Mutational analysis of a minibinder against a bacterial adenine-specific DNA methyltransferase

The target was a bacterial site-specific DNA methyltransferase (adenine-specific), or possibly one domain of it. Its site comprised the N-terminus, a nearby helix, a strand with an exposed backbone edge, and the C-terminal tail.

Target sequence: MRDASPLRYPGGKWRIAPFFERVLLLNRLAGSDYFEPYAGGASLALSLLLANRVTEIYLNDLDPAVHAFWYVVLMRNKDLRELIESTAVTPEEWIRQKEIYKKGRSAGMLAFGFATFFLNRTNHSGIMNGGMIGGKAQEGTWKLDARFNKPELLRRIKRIGSYKKRVHLSQLDAIDFLNHTKPSRDSLVYLDPPYYNAGAKLYLNAYGPGDHAAVRNAVRQLDAPWIISYDDVPEIRTLYRPVRSRRLRLLHTARSLRLGREVLFFSSRLRIPVYR

Starting binder, 72 residues: MERAVKEALRLYNREPGARGYNVEEAVIEVEEEKPDYHYFRLRLPNGDVVEVYAIRDEKGRLWKLLLILDDD

A model of the two together, with the target as the first chain:
Amino acid sequence: MRDASPLRYPGGKWRIAPFFERVLLLNRLAGSDYFEPYAGGASLALSLLLANRVTEIYLNDLDPAVHAFWYVVLMRNKDLRELIESTAVTPEEWIRQKEIYKKGRSAGMLAFGFATFFLNRTNHSGIMNGGMIGGKAQEGTWKLDARFNKPELLRRIKRIGSYKKRVHLSQLDAIDFLNHTKPSRDSLVYLDPPYYNAGAKLYLNAYGPGDHAAVRNAVRQLDAPWIISYDDVPEIRTLYRPVRSRRLRLLHTARSLRLGREVLFFSSRLRIPVYR
Amino acid sequence: MERAVKEALRLYNREPGARGYNVEEAVIEVEEEKPDYHYFRLRLPNGDVVEVYAIRDEKGRLWKLLLILDDD
Repeated sequence: MRDASPLRYPGGKWRIAPFFERVLLLNRLAGSDYFEPYAGGASLALSLLLANRVTEIYLNDLDPAVHAFWYVVLMRNKDLRELIESTAVTPEEWIRQKEIYKKGRSAGMLAFGFATFFLNRTNHSGIMNGGMIGGKAQEGTWKLDARFNKPELLRRIKRIGSYKKRVHLSQLDAIDFLNHTKPSRDSLVYLDPPYYNAGAKLYLNAYGPGDHAAVRNAVRQLDAPWIISYDDVPEIRTLYRPVRSRRLRLLHTARSLRLGREVLFFSSRLRIPVYR
Repeated sequence: MERAVKEALRLYNREPGARGYNVEEAVIEVEEEKPDYHYFRLRLPNGDVVEVYAIRDEKGRLWKLLLILDDD
């Protein structure tokens, strides 16, 4: 089992696909439509789609760079793959792609989408405002191309492109997305909003407490069953009380001593595994 | 399988209030093997339940553990 997404997203949720599969089966939602208002790298949605656990996925992300990348994957798949094949992964190219990324959509969708991808694969931890892996001198333990395995990335992108008719993109505010799409009670909505303690000064669209409260109010009005994930902090716990929850722990191998501490909240209609 | 249970207990034992249970103290109540992961549900002597998804890489090696814990 591996990440189906070509984007690097720290804490990517493809790892919880097995739990989601169990929830889908328990609720007779296998083969239903699936909605992500905060798609990002879409790793969970793609895991479910490519395993035929859901029929159509609806991916929304307000970030124009993220949206441009997915647009290019779906609408310009061959052109994107040709750029990946032909572009040398060098510090000089990194600088060039950084300048293209700063131009945004004015560079054209293909160029903007490719720059987003290039920087995501070559920046430290996939952070778009970060520096390149290995530094400008390339003297670090890891080189700039350490996360840029072209054959593997091309395979992922080509595969996702073959599902084009089952993937629907939007670039809306998450609540507007939910109001526009009005997911049916026979579908599943998964929300992975900015974490309560994330969204420091570096992100212009960071959420404050009022934004998180608005999300909570929006999900309570959904006809569709939903799951939402957050960092496990008292403020989020208070906001969602008395909504049912489960603690989520994800560890890399026995060598990993650092755990992300997350909580999942579940809409009242959604059946989840219960204990006796 | 025993390795996955041992790793799962190591993770659980880091939770606040955990007692440091070992493999022999855990009861496997449910077990399902899938191509990409092995699922099992552990019952501990204190009544706690730990759902474990032992996820494998392309080579079939244990790569990651996902734990779903009942929330108290």

All structures and effects described here were predicted computationally, and none was measured. In the starting model, the binder's fourth strand paired with the target strand from R247 to T253, while its second and third strands lay against target P18, F19 and R22. Each design was made from the running best and compared with it.

The first design carried Y39->R in the binder's second strand, and computed binding went up. Both tyrosine and arginine rested against target R22, so the mutation brought two positive charges together. Binder E32 also lost its salt bridge to R22. These contacts did not explain the gain. Y39->R was carried forward.

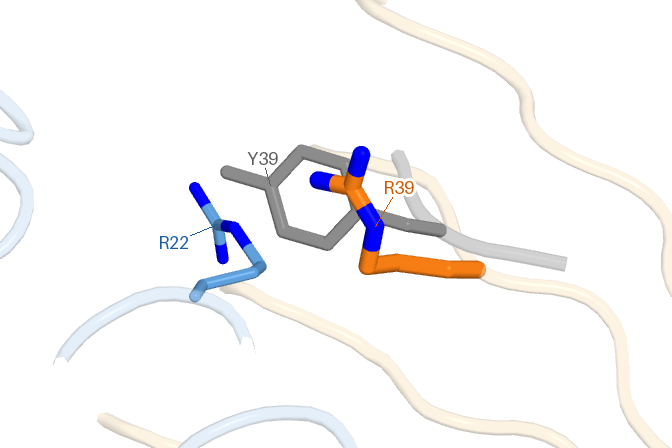
Y39->R beside target R22, with the old side chain in gray, the new one in orange and the target in blue. Here and below, any dashes link polar atoms that lie close in one sampled model; the discussion ignores those that don't recur across predictions.

Combining D36->N in a loop with K64->W in the fourth strand was predicted to be beneficial. Binder N36 stayed against target M1 but lacked the aspartate's hydrogen bond. Binder K64 had touched target W14, R15 and H252, with its charge close to that of R15, whereas W64 paired through its backbone with target L251 in a shifted pose. That pairing had originally belonged to binder L65, suggesting that the strand had slid by one residue. Binder Y12 and G17 also gained hydrogen bonds to target R247. Reduced repulsion or the new alignment may have helped, but neither mutation was tested alone. Both entered the running best.

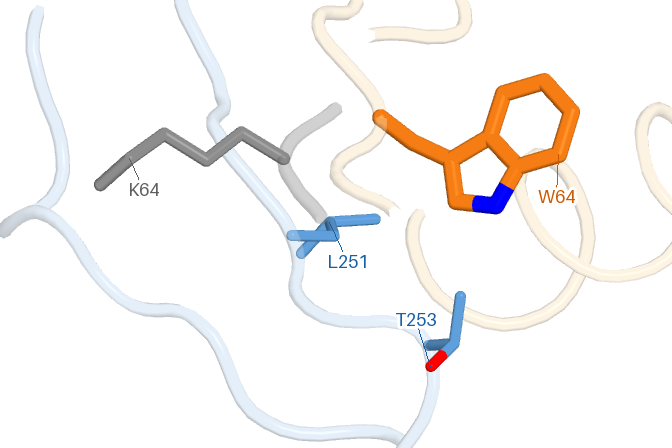
K64->W near target L251 and T253, with the old binder superposed on the new pose.

L67->I, in the fourth strand, left computed binding essentially unchanged. Leucine had contacted target F19 and L248, and isoleucine contacted F19, R246 and V274. This patch apparently accepted either shape of an equally large hydrophobic side chain. The running best retained leucine.

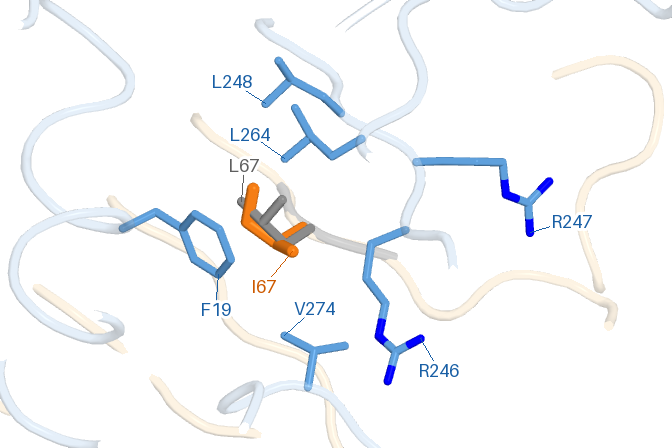
L67->I among target F19, R246, R247, L248, L264 and V274.

With D70->N, near the binder's C-terminus, computed binding went down sharply. The aspartate had formed salt bridges with target R237 and R247 and hydrogen bonds with S245 and R276. Asparagine only grazed target Y275. Because the two side chains are similar in size, loss of negative charge among these arginines was the likely cause. The mutation was discarded.

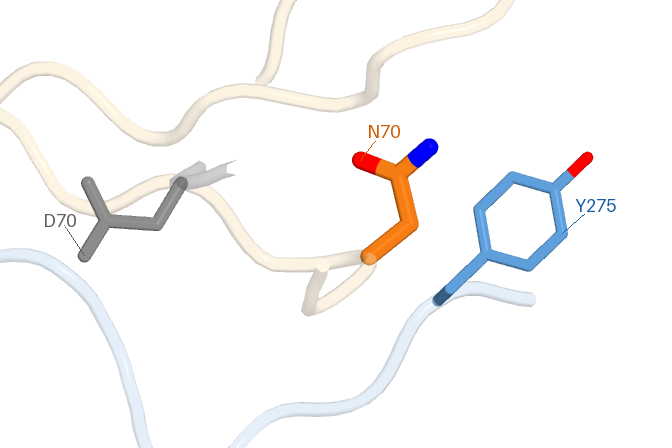
D70->N near target Y275, with the old binder superposed on the new pose.

The next design paired E58->F in a loop with L66->D in the fourth strand and was predicted to be strongly deleterious. Binder E58 had contacted target M1 and R2, while L66 had made a backbone hydrogen bond with target R249 and leaned on L251. The variant could not be placed reliably on the target. A charge next to L251 might have disrupted the strand pairing, although the two mutations' effects could not be separated. Neither was kept.

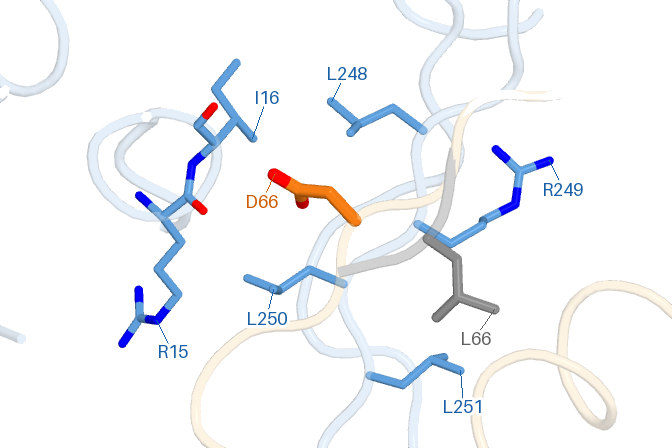
L66->D overlaid on the earlier pose, with target R15, I16, L248, R249, L250 and L251.

Y53->H in the third strand, together with D71->E in the tail, sent computed binding far down. Histidine preserved the tyrosine's contacts with target P18 and F19 but not R22. Glutamate, despite retaining the charge, lost the aspartate's salt bridge to target R276 and found no lasting partner. Either poorer coverage of the helix or the missing bridge could have contributed, and the running best stood.

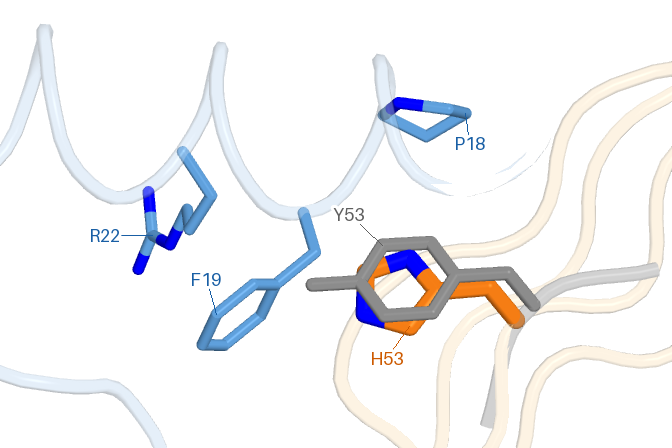
Y53->H beside target P18, F19 and R22.

L62->S, early in the fourth strand, was predicted to be neutral. Leucine had touched target T253, and serine touched A254 in a shifted pose. Binder E7 gained contact with target T253, and binder L11 with target R249 and R258, perhaps offsetting the loss of the hydrogen bonds from binder Y12 and G17 to target R247. The mutation was not retained.

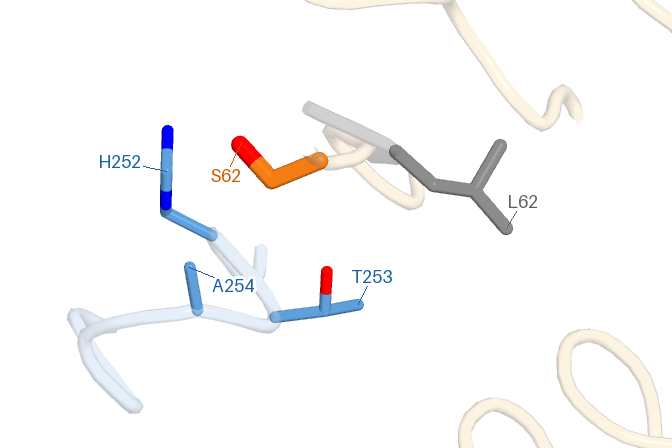
L62->S near target H252, T253 and A254.

When R56->A in the third strand was combined with W64->I in the fourth, computed binding went down. The two positions kept their backbone hydrogen bonds to target M1 and L251, respectively, but the pose moved and binder Y12 lost contact with target R247 and R249. One or both of the larger side chains may have helped set the binder's orientation. Both were left in place in the running best.

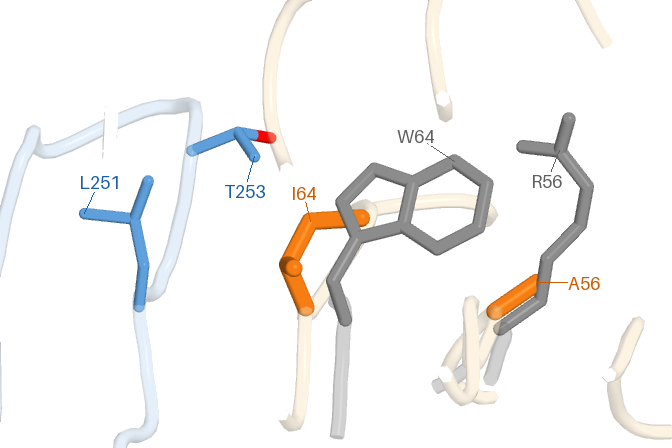
W64->I and R56->A, with target L251 and T253.

Another design introduced L67->T in the fourth strand and was predicted to be highly deleterious. Threonine still reached target F19 but no longer L248, and binder D48, V49 and E51 lost polar contacts with target R276, Y275 and R22, respectively. Since isoleucine had been tolerated, the smaller size and greater polarity of threonine were likelier causes than its branching. Leucine was again retained.

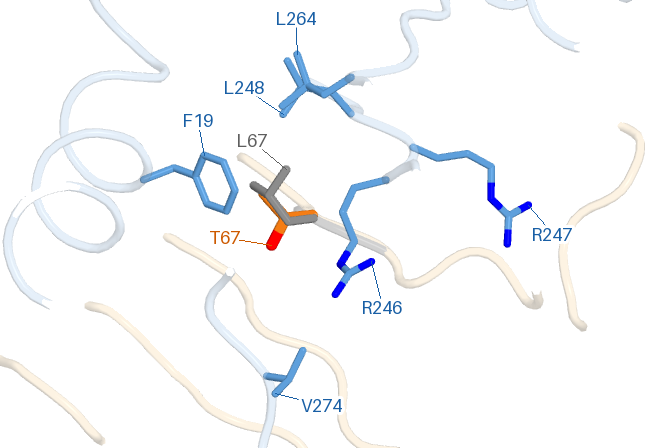
L67->T among target F19, R246, R247, L248, L264 and V274.

With G17->W in a loop and V50->I in the third strand, computed binding fell steeply. Tryptophan lay against target R247 in place of the glycine's backbone hydrogen bond, and isoleucine lost the valine's marginal contact with target V274. The loop may have needed glycine's flexibility, but an effect of the larger strand residue could not be excluded. Both mutations were dropped.

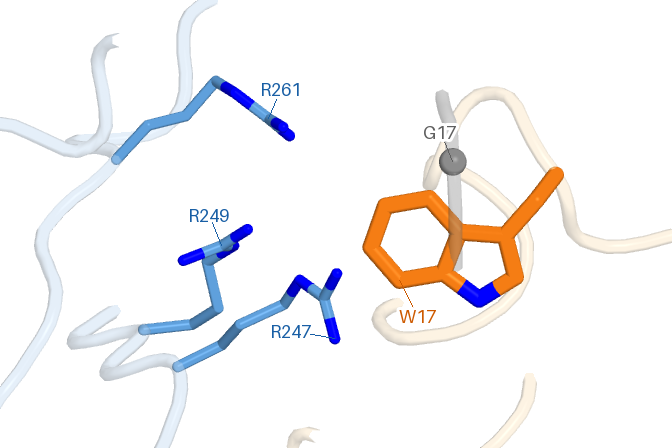
G17->W near target R247, R249 and R261.

R41->V, in the second strand, was predicted to be beneficial. The arginine's hydrogen bond to target Y275 gave way to contact between valine and target V274. Binder E32 regained its salt bridge to target R22, and the backbone of binder G47 bonded to target R276. A compact nonpolar residue plausibly suited this part of the target's tail. The hydrogen bonds from binder Y12 and G17 to target R247 disappeared here too, suggesting that they were dispensable. This design became the running best.

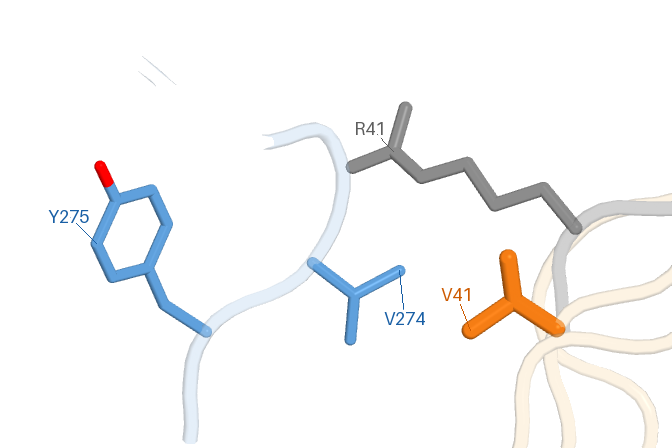
R41->V beside target V274 and Y275.

After Y53->K in the third strand, computed binding went down greatly. Tyrosine had covered target P18 and F19, whereas the lysine variant yielded no dependable model of the complex. A flexible, charged side chain was probably a poor substitute for a broad ring on this nonpolar surface, a reading compatible with the earlier histidine design. Tyrosine was kept.

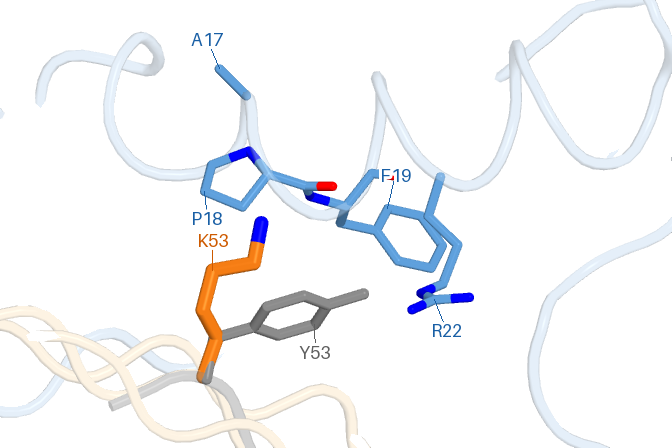
Y53->K overlaid on the earlier pose, with target A17, P18, F19 and R22.

The loop mutation P16->Y was predicted to be strongly deleterious. Proline had only brushed target R261, while tyrosine contacted R247 and R249. Binder E15 gained a salt bridge to target R258, but binder R14 also approached that positive charge. This repulsion, or the loss of proline's rigidity, may have outweighed the added contacts. The running best was unchanged.

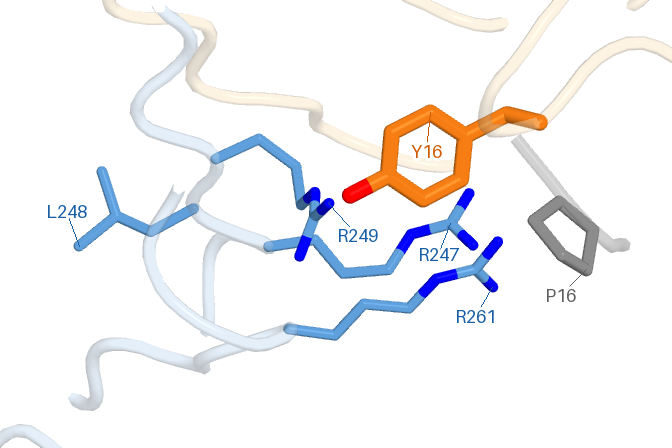
P16->Y near target R247, L248, R249 and R261, with the old binder superposed on the new pose.

N46->G, in the loop preceding the third strand, lowered computed binding. The asparagine's slight contact with target R276 vanished, as did the backbone hydrogen bond from neighboring binder G47 to that arginine. Glycine may have loosened the turn that positioned this bond. The mutation was not adopted.

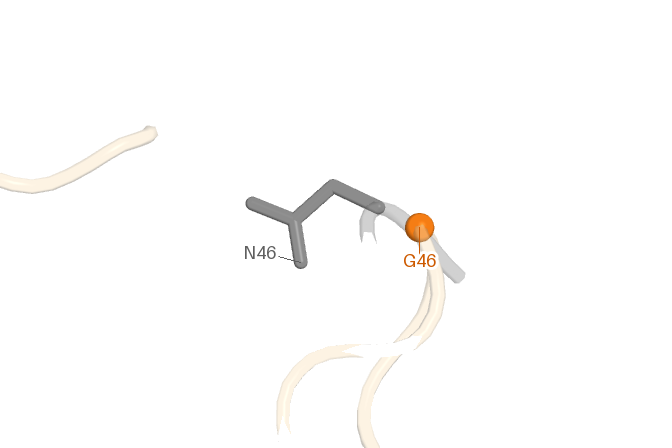
N46->G, with no target residue close enough to be drawn.

The best design overall carried D36->N, Y39->R, R41->V and K64->W, and its computed binding was far above that of the starting binder.

Final sequence: MERAVKEALRLYNREPGARGYNVEEAVIEVEEEKPNYHRFVLRLPNGDVVEVYAIRDEKGRLWWLLLILDDD

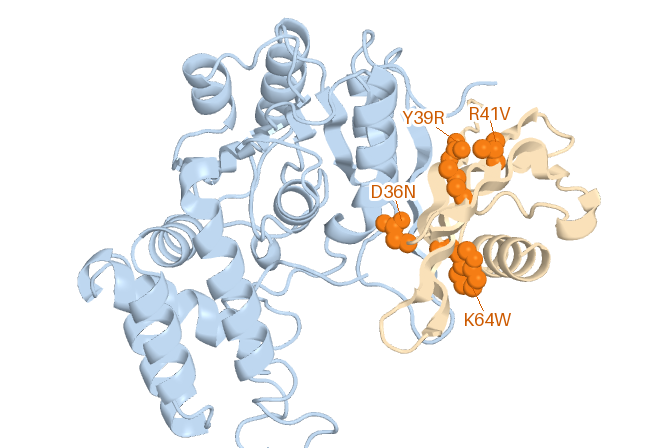
The final complex, with the target in pale blue, the binder in pale orange and the mutated side chains as orange spheres.

Taken together, the predictions favored a binder strand whose backbone paired with target L251, R249 and R247 through binder positions 64, 66 and 68. They favored a sizeable aliphatic residue at binder position 67 against target F19, tyrosine at 53 over target P18 and F19, and a compact nonpolar residue at 41 beside target V274. Near the target's arginines they favored an acidic binder tail, most clearly D70. Support for binder N36, W64, L66 and D71 came only from paired mutations, and the preference for R39 remained unexplained. The predictions argued against putting small polar or charged residues on the hydrophobic patch, neutralizing D70, or replacing loop residues P16 and N46 with tyrosine and glycine, even though those two positions had scarcely touched the target.